Biochemist: How does the starting design, an 81-residue minibinder, sit on the transcriptional repressor NrdR?

The target is: MKCPFCGYSESKVVDSRSTEDNMAIRRRRECLECSKRYTTYEKVEDIPILVIKKDSSREFFDKSKVINGLIKSCEKRPVSRQQIEDIASDVEKSISNQMVTEVKSDAIGEMVMEKLKEIDEIAYVRFASVYRQFKDINTFMEEILNLVNKK

The starting binder is: MKKIYYDIDDIDPYVMAEGFLYLVEMVYLKAKKEGMKKEAKRAKKIVKTLEKALRDGDENIEDIGDLAYEKLVKVIVEMMQ

The predicted pose of the binder on its target:
Amino acid sequence: MKCPFCGYSESKVVDSRSTEDNMAIRRRRECLECSKRYTTYEKVEDIPILVIKKDSSREFFDKSKVINGLIKSCEKRPVSRQQIEDIASDVEKSISNQMVTEVKSDAIGEMVMEKLKEIDEIAYVRFASVYRQFKDINTFMEEILNLVNKK
Amino acid sequence: MKKIYYDIDDIDPYVMAEGFLYLVEMVYLKAKKEGMKKEAKRAKKIVKTLEKALRDGDENIEDIGDLAYEKLVKVIVEMMQ
Repeated sequence: MKCPFCGYSESKVVDSRSTEDNMAIRRRRECLECSKRYTTYEKVEDIPILVIKKDSSREFFDKSKVINGLIKSCEKRPVSRQQIEDIASDVEKSISNQMVTEVKSDAIGEMVMEKLKEIDEIAYVRFASVYRQFKDINTFMEEILNLVNKK
Repeated sequence: MKKIYYDIDDIDPYVMAEGFLYLVEMVYLKAKKEGMKKEAKRAKKIVKTLEKALRDGDENIEDIGDLAYEKLVKVIVEMMQ
């Protein structure tokens, strides 16, 4: 790492500690040329992800849009705000772990539906009516029976 | 079906009810095709209720849709016995 005082490219780490929020590692470095000390922060790189919408347009992934869609989909259902936020966070994490630059809107919808299915069957069916496009009515009817029998 | 629904920020209660109406219509057509007159009649009544609510922009569309789901579940269970 380039020394901010003399420009030399090598230093040694003399202390490392997590920041209070655990979002970064604070490092105290000593330049190997001029011996002056300085502090650096090591953070996880934010990689922007584009959502490919159905009309082939692209926009940046925005967790708040997932939350807002879930609020509307779960209107008058016994699904808590915390459950909605947890779903959106899990979806964001799943996309980030794929280490991709683009994701299809349909894939986001599928991730949301799989989480809703375990929480509220009516909220799940509301979503699935939009995202899955049950093209085979027998498949839909079998899914409903599975949901009913699971109880 | 041409209703491919697209994006999470395009969701609203009426869009979801339209998607559900399509599924109820498919259940109706299957019941009718198989000669299940009682089940077809019940499914058709659900179709008409959802169509009216959507046409009128009913503010209780979520409740109407949830009741329609509960009624449709009973129809499906009877059809698949």

Structural biologist: Every structure and binding effect here is computed, and none is measured. The binder's N-terminal loop runs past target K53 and K65, with I8 and I11 against target F127. Its first and third helices cover a largely hydrophobic surface that includes target V130, I137, F140, M141 and I144. Binder D63 forms a salt bridge with target K76, and binder D66 with target R77 and R126. Each step is compared with the reference, the best design so far.

Biochemist: What happens to binding with Y6E and D9Q?

Structural biologist: It likely stays put, so the reference stands. Loop position 6 only grazes the target with either side chain. Glutamine at 9 gives up salt bridges to target K53 and K65 but removes a negative charge near target E59, and those effects may offset each other.

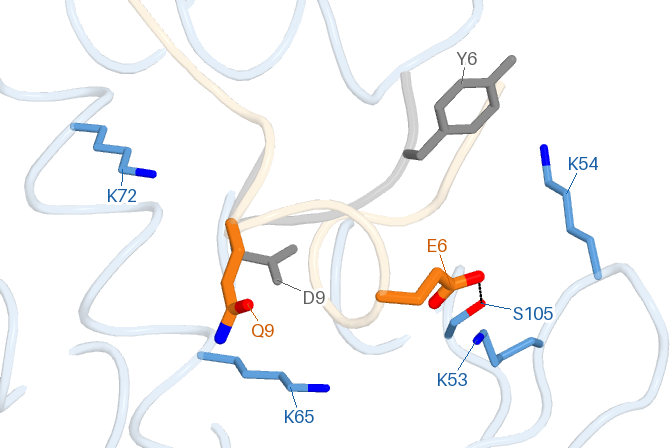
Y6E and D9Q near target K53, K54 and K65, with the old binder laid onto the new pose, old side chains gray, new ones orange and target residues blue. Each close-up shows one of several predicted models, with close polar atoms joined by dashes; a bond that most other predictions lack is treated as absent in the text.

Biochemist: Tell me what I4K with Y6N does to affinity.

Structural biologist: Raises it, by prediction, and both substitutions carry forward. K4 loses a backbone hydrogen bond to target Q133. N6, however, hydrogen-bonds to target D55 and the backbone of K54 and D55, while binder Y5 gains contact with target Y131. A small amide seems to suit this polar turn, though the pair shares the credit.

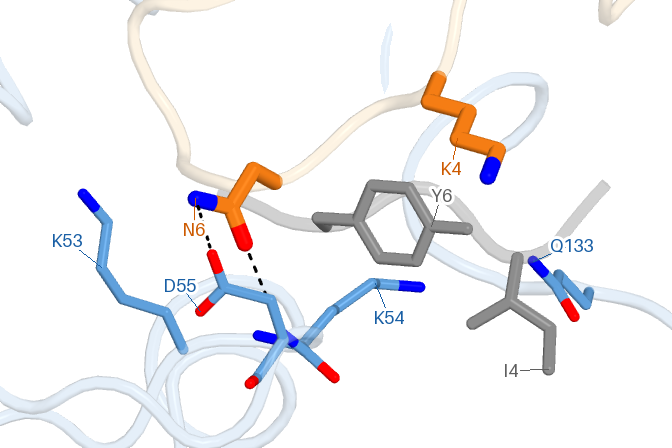
Y6N and I4K with target K53, K54, D55 and Q133.

Biochemist: Would Y5N make the binder better?

Structural biologist: Probably not; it looks worse in the prediction. This loop tyrosine lies against target K54, V130 and Y131 and hydrogen-bonds to Y131. Asparagine only brushes V130, presumably being too small to span that surface.

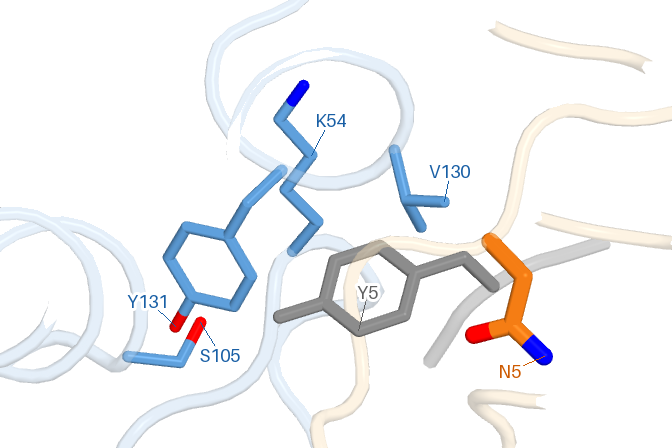
Y5N with target K54, V130 and Y131.

Biochemist: Which direction does affinity move with D7H and D63K?

Structural biologist: Nowhere much, as modelled, so neither is kept. In the loop, H7 trades salt bridges with target K53 and K65 for contact with target V51 and a hydrogen bond to S105. On helix 3, K63 still touches target K76 but loses the salt bridge. Binder D9 gains one to target K65, which may help compensate.

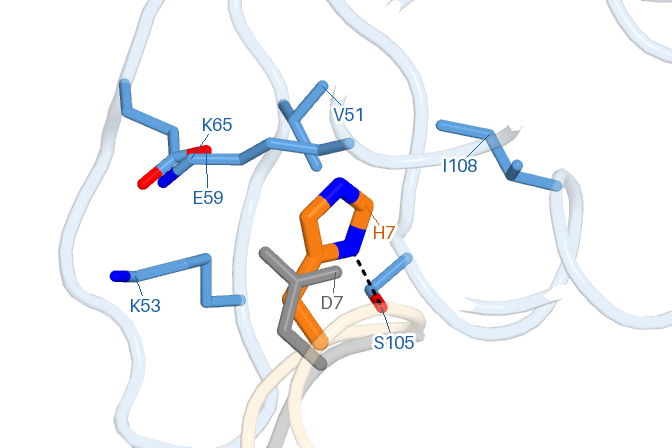
D7H with target V51, K53, K65 and S105.

Biochemist: Do N6E and I11E make a better or a worse binder?

Structural biologist: A far worse one, the prediction says. The complex has no reliable arrangement, so I can't describe new contacts. The substitutions remove the amide that bonds to target D55 and put a charge where isoleucine meets target F127 and Y131. Burying that charge could be costly, but either change may contribute.

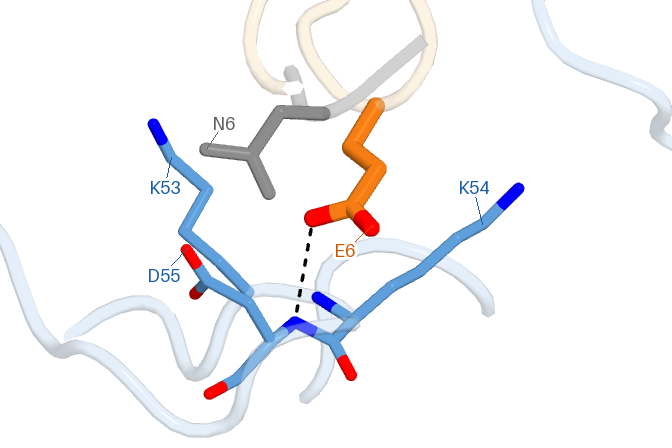
N6E with target K53, K54 and D55.

Biochemist: With N6Y and M16Y, would the complex be more or less stable?

Structural biologist: Less stable, as computed. Y6 touches target V130 instead of bonding to target K54 and D55, and binder Y5 loses its packing against target V130 and Y131. On helix 1, Y16 keeps methionine's partners, target S73, R126 and V130, and adds a backbone hydrogen bond to S129. That suggests trouble in the loop, without isolating it.

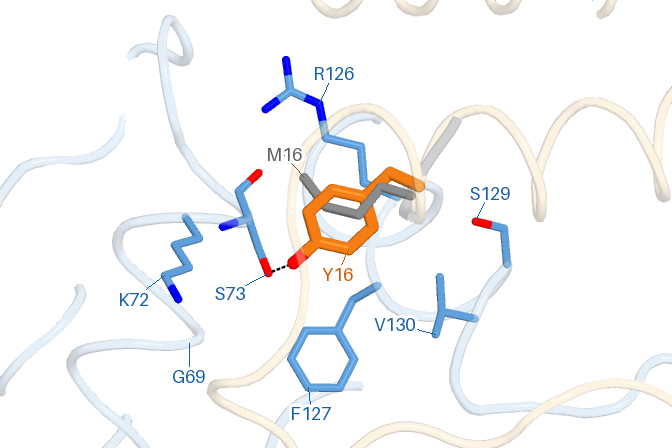
M16Y with target S73, R126, S129 and V130.

Biochemist: What happens to binding in the K3F variant?

Structural biologist: It is expected to stay put, and the reference stays too. Neither side chain makes lasting contact from this spot near the N-terminus, so the ring apparently has nothing to settle against.

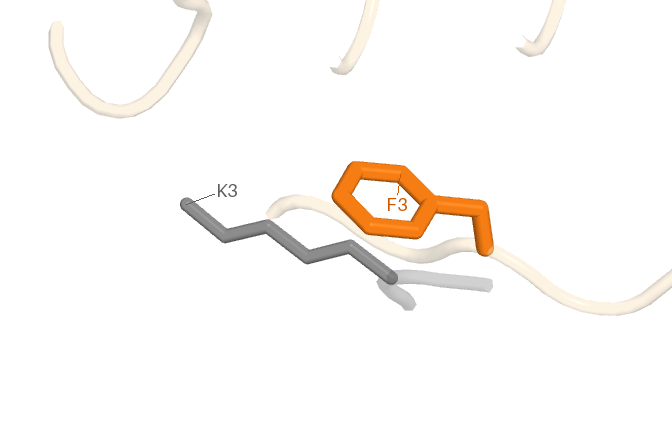
K3F, with the old binder laid onto the new pose and no target residue close enough to draw.

Biochemist: Tell me what M26K does to affinity.

Structural biologist: Lowers it, in the model. Methionine on helix 1 rests against target I137. Lysine keeps that contact and adds a hydrogen bond to the backbone of target K135, so the contacts alone don't explain the loss. A charge beside that hydrophobic side chain may cost more than the bond returns.

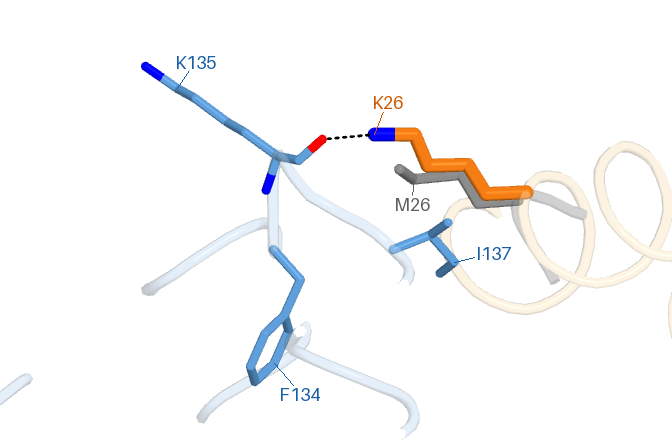
M26K with target F134, K135 and I137.

Biochemist: Which way does affinity move with D7E and V15T?

Structural biologist: Upward, by prediction, making this the new reference. E7 exchanges salt bridges to target K53 and K65 for hydrogen bonds to target S105 and the K54 backbone, and no longer sits close to target E59. Binder D9 takes over those bridges, along with the nearness to E59. On helix 1, T15 touches target V130 more lightly than valine does. Glutamate's longer reach may help, but the two effects aren't separated.

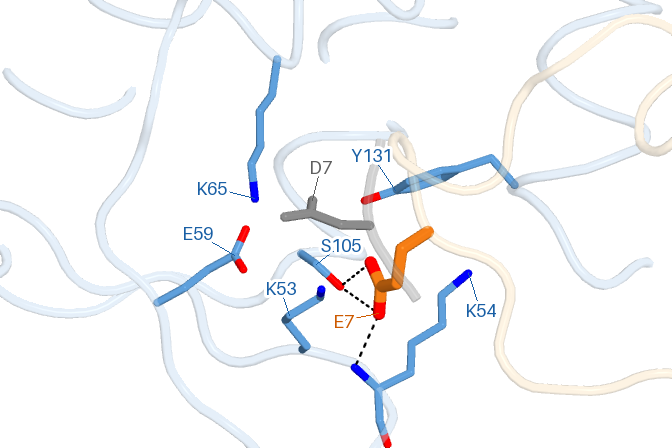
D7E with target K53, K54, E59, K65 and S105.

Biochemist: Would E62L make the binder better?

Structural biologist: Probably, yes; it is predicted to improve binding and joins the reference. On helix 3, E62 lies against target E75, acid beside acid. Leucine keeps the contact without the charge, which plausibly relieves repulsion, although binder I11 loses a backbone hydrogen bond to target K72.

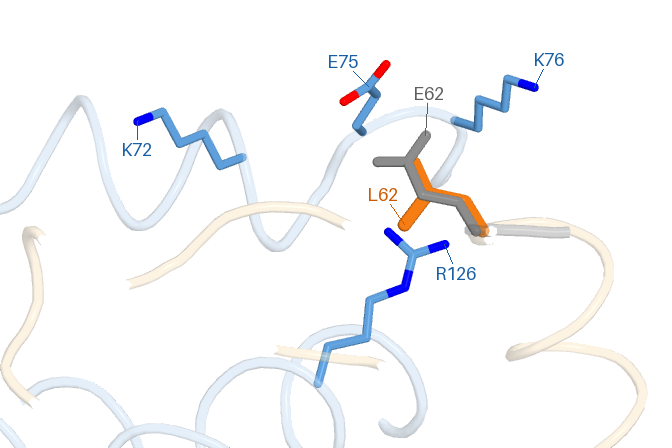
E62L with target K72, E75 and K76.

Biochemist: Which direction does affinity take with M16K?

Structural biologist: Sharply downward, as computed. Methionine nestles among target S73, R126 and V130, whereas the lysine variant can't be placed with any confidence. I infer that a positive charge is poorly tolerated between an arginine and a hydrophobic valine.

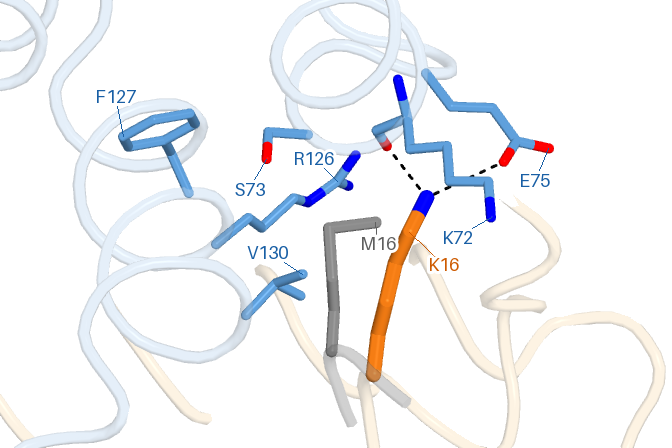
M16K with target S73, R126 and V130.

Biochemist: Is the binder better or worse with N6I and V73F?

Structural biologist: Far worse, by prediction. In the current reference, N6 lies against target V130 and hydrogen-bonds to its backbone. Isoleucine keeps the packing but can't make that bond. On helix 3, F73 retains target I144 and reaches V148, while binder I11 loses contact with target V130. The missing bond or the added bulk could matter, but neither clearly explains so large a drop.

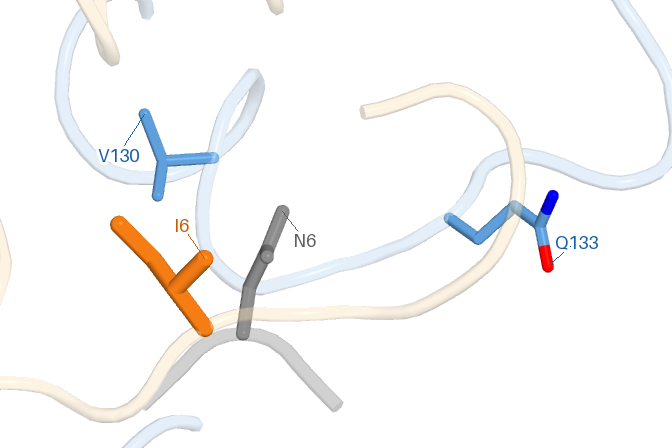
N6I with target V130 and Q133.

Biochemist: If D9P goes in, is the complex more or less stable?

Structural biologist: Less stable, in the model. Proline touches target V130 instead of pairing with target K65. Nearby, N6 loses its bond to target K54, E7 its bond to target S105, and I8 its contact with target V66. Since glutamine is tolerated here in the earlier pair, I suspect proline's rigid backbone more than the lost charge.

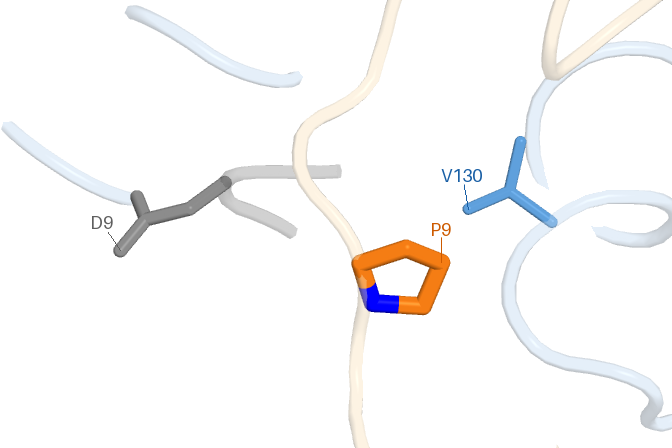
D9P with target V130, the old binder laid onto the new pose.

Biochemist: What happens to binding with V27I?

Structural biologist: Predicted binding stays about level, so valine remains. On helix 1, isoleucine keeps target I137 and M141 and adds F140, but binder L72 loses its own contact with F140. The extra methyl group seems only to redistribute the packing.

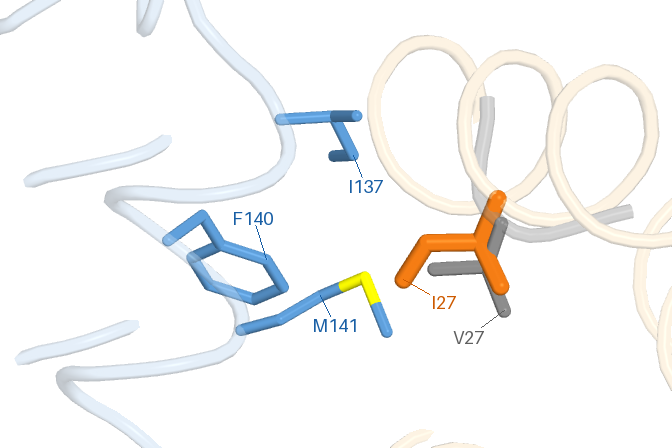
V27I with target I137, F140 and M141.

Biochemist: Tell me what G19R with M26Y does to affinity.

Structural biologist: Lowers it, as modelled. Both are on helix 1. Glycine hardly reaches target S129, whereas arginine lies against S129 and V130, and Y26 keeps methionine's contact with target I137. The contacts offer no clear cause, though the larger side chains may be awkward to accommodate.

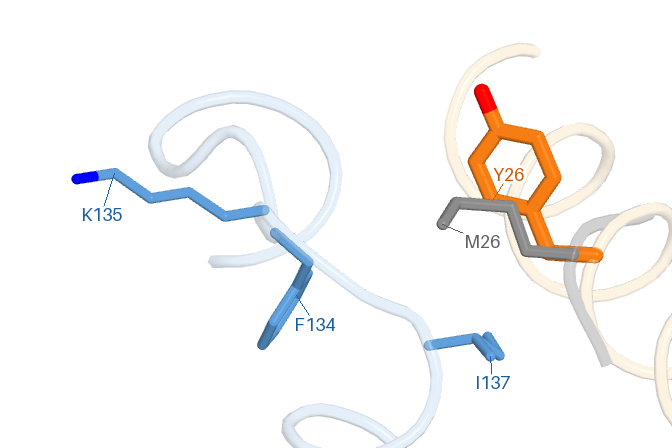
M26Y with target F134, K135 and I137.

Biochemist: Would I8W and V27Y make the binder better?

Structural biologist: Probably not; the prediction looks far worse. In the loop, W8 keeps target V66, F127 and Y131 and adds K65, S105 and I108. Y27 still meets target I137 and M141, but binder M80 loses M141. The broader contact doesn't explain the result; perhaps the rings are too large for sites that suit branched aliphatic residues.

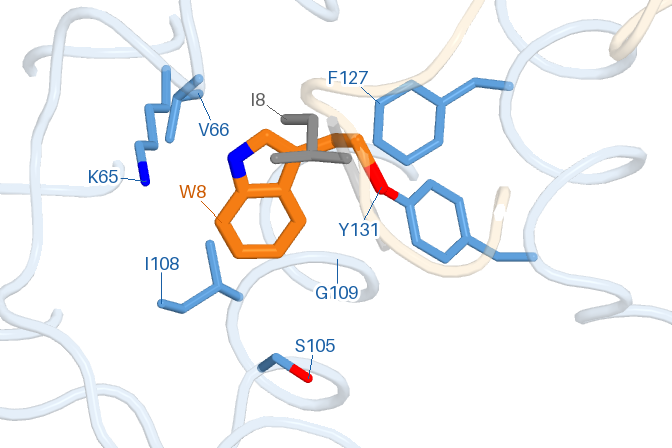
I8W with target V66, I108, F127 and Y131.

Biochemist: Which way does affinity move with M16E and I76N?

Structural biologist: Downward, by prediction. E16 stays against target R126 and V130 and now hydrogen-bonds to S73. On helix 3, N76 bonds to the backbone of target M141 but loses isoleucine's contact with target I144. Both put polar groups where hydrophobic ones fit, and the new bonds may not repay the cost of shedding water.

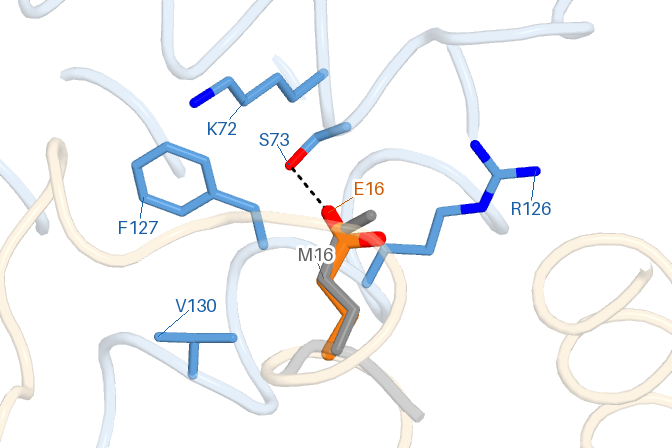
M16E with target S73, R126 and V130.

Biochemist: Which design comes out best overall?

Structural biologist: The one carrying I4K, Y6N, D7E, V15T and E62L. It is predicted to bind far better than the start, with a confidently modelled interface.

Its sequence is: MKKKYNEIDDIDPYTMAEGFLYLVEMVYLKAKKEGMKKEAKRAKKIVKTLEKALRDGDENILDIGDLAYEKLVKVIVEMMQ

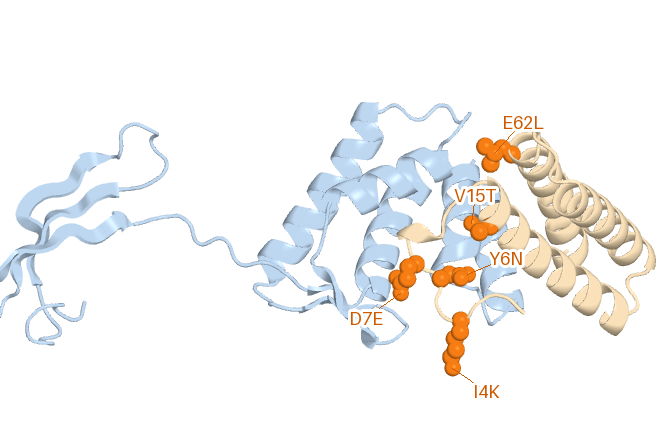
The whole final complex, with the target pale blue, the binder pale orange and side chains that differ from the start as orange spheres.

Biochemist: So what does this target want from a binder?

Structural biologist: In the binder's loop, the predictions favor an aromatic Y5, hydrogen-bonding side chains at 6 and 7, and aliphatic I8 and I11 against target F127. Apart from Y5, those preferences come from paired substitutions.

On the helices, they favor moderately sized hydrophobic residues: M16 by target R126 and V130, M26 and valine or isoleucine at 27 by target I137, and V73 and I76 by target I144. Opposite target E75, leucine is preferred to glutamate at 62. Binder F20, L23 and Y69 add packing, and D66 pairs with target R77 and R126, although no step varies them.

The predictions argue against lysine at 16 or 26, proline at 9 and asparagine at 5. Less directly, they discourage acids at 11 and 16, a polar residue at 76, and bulky side chains at 8, 19, 27 and 73, even where these add contacts.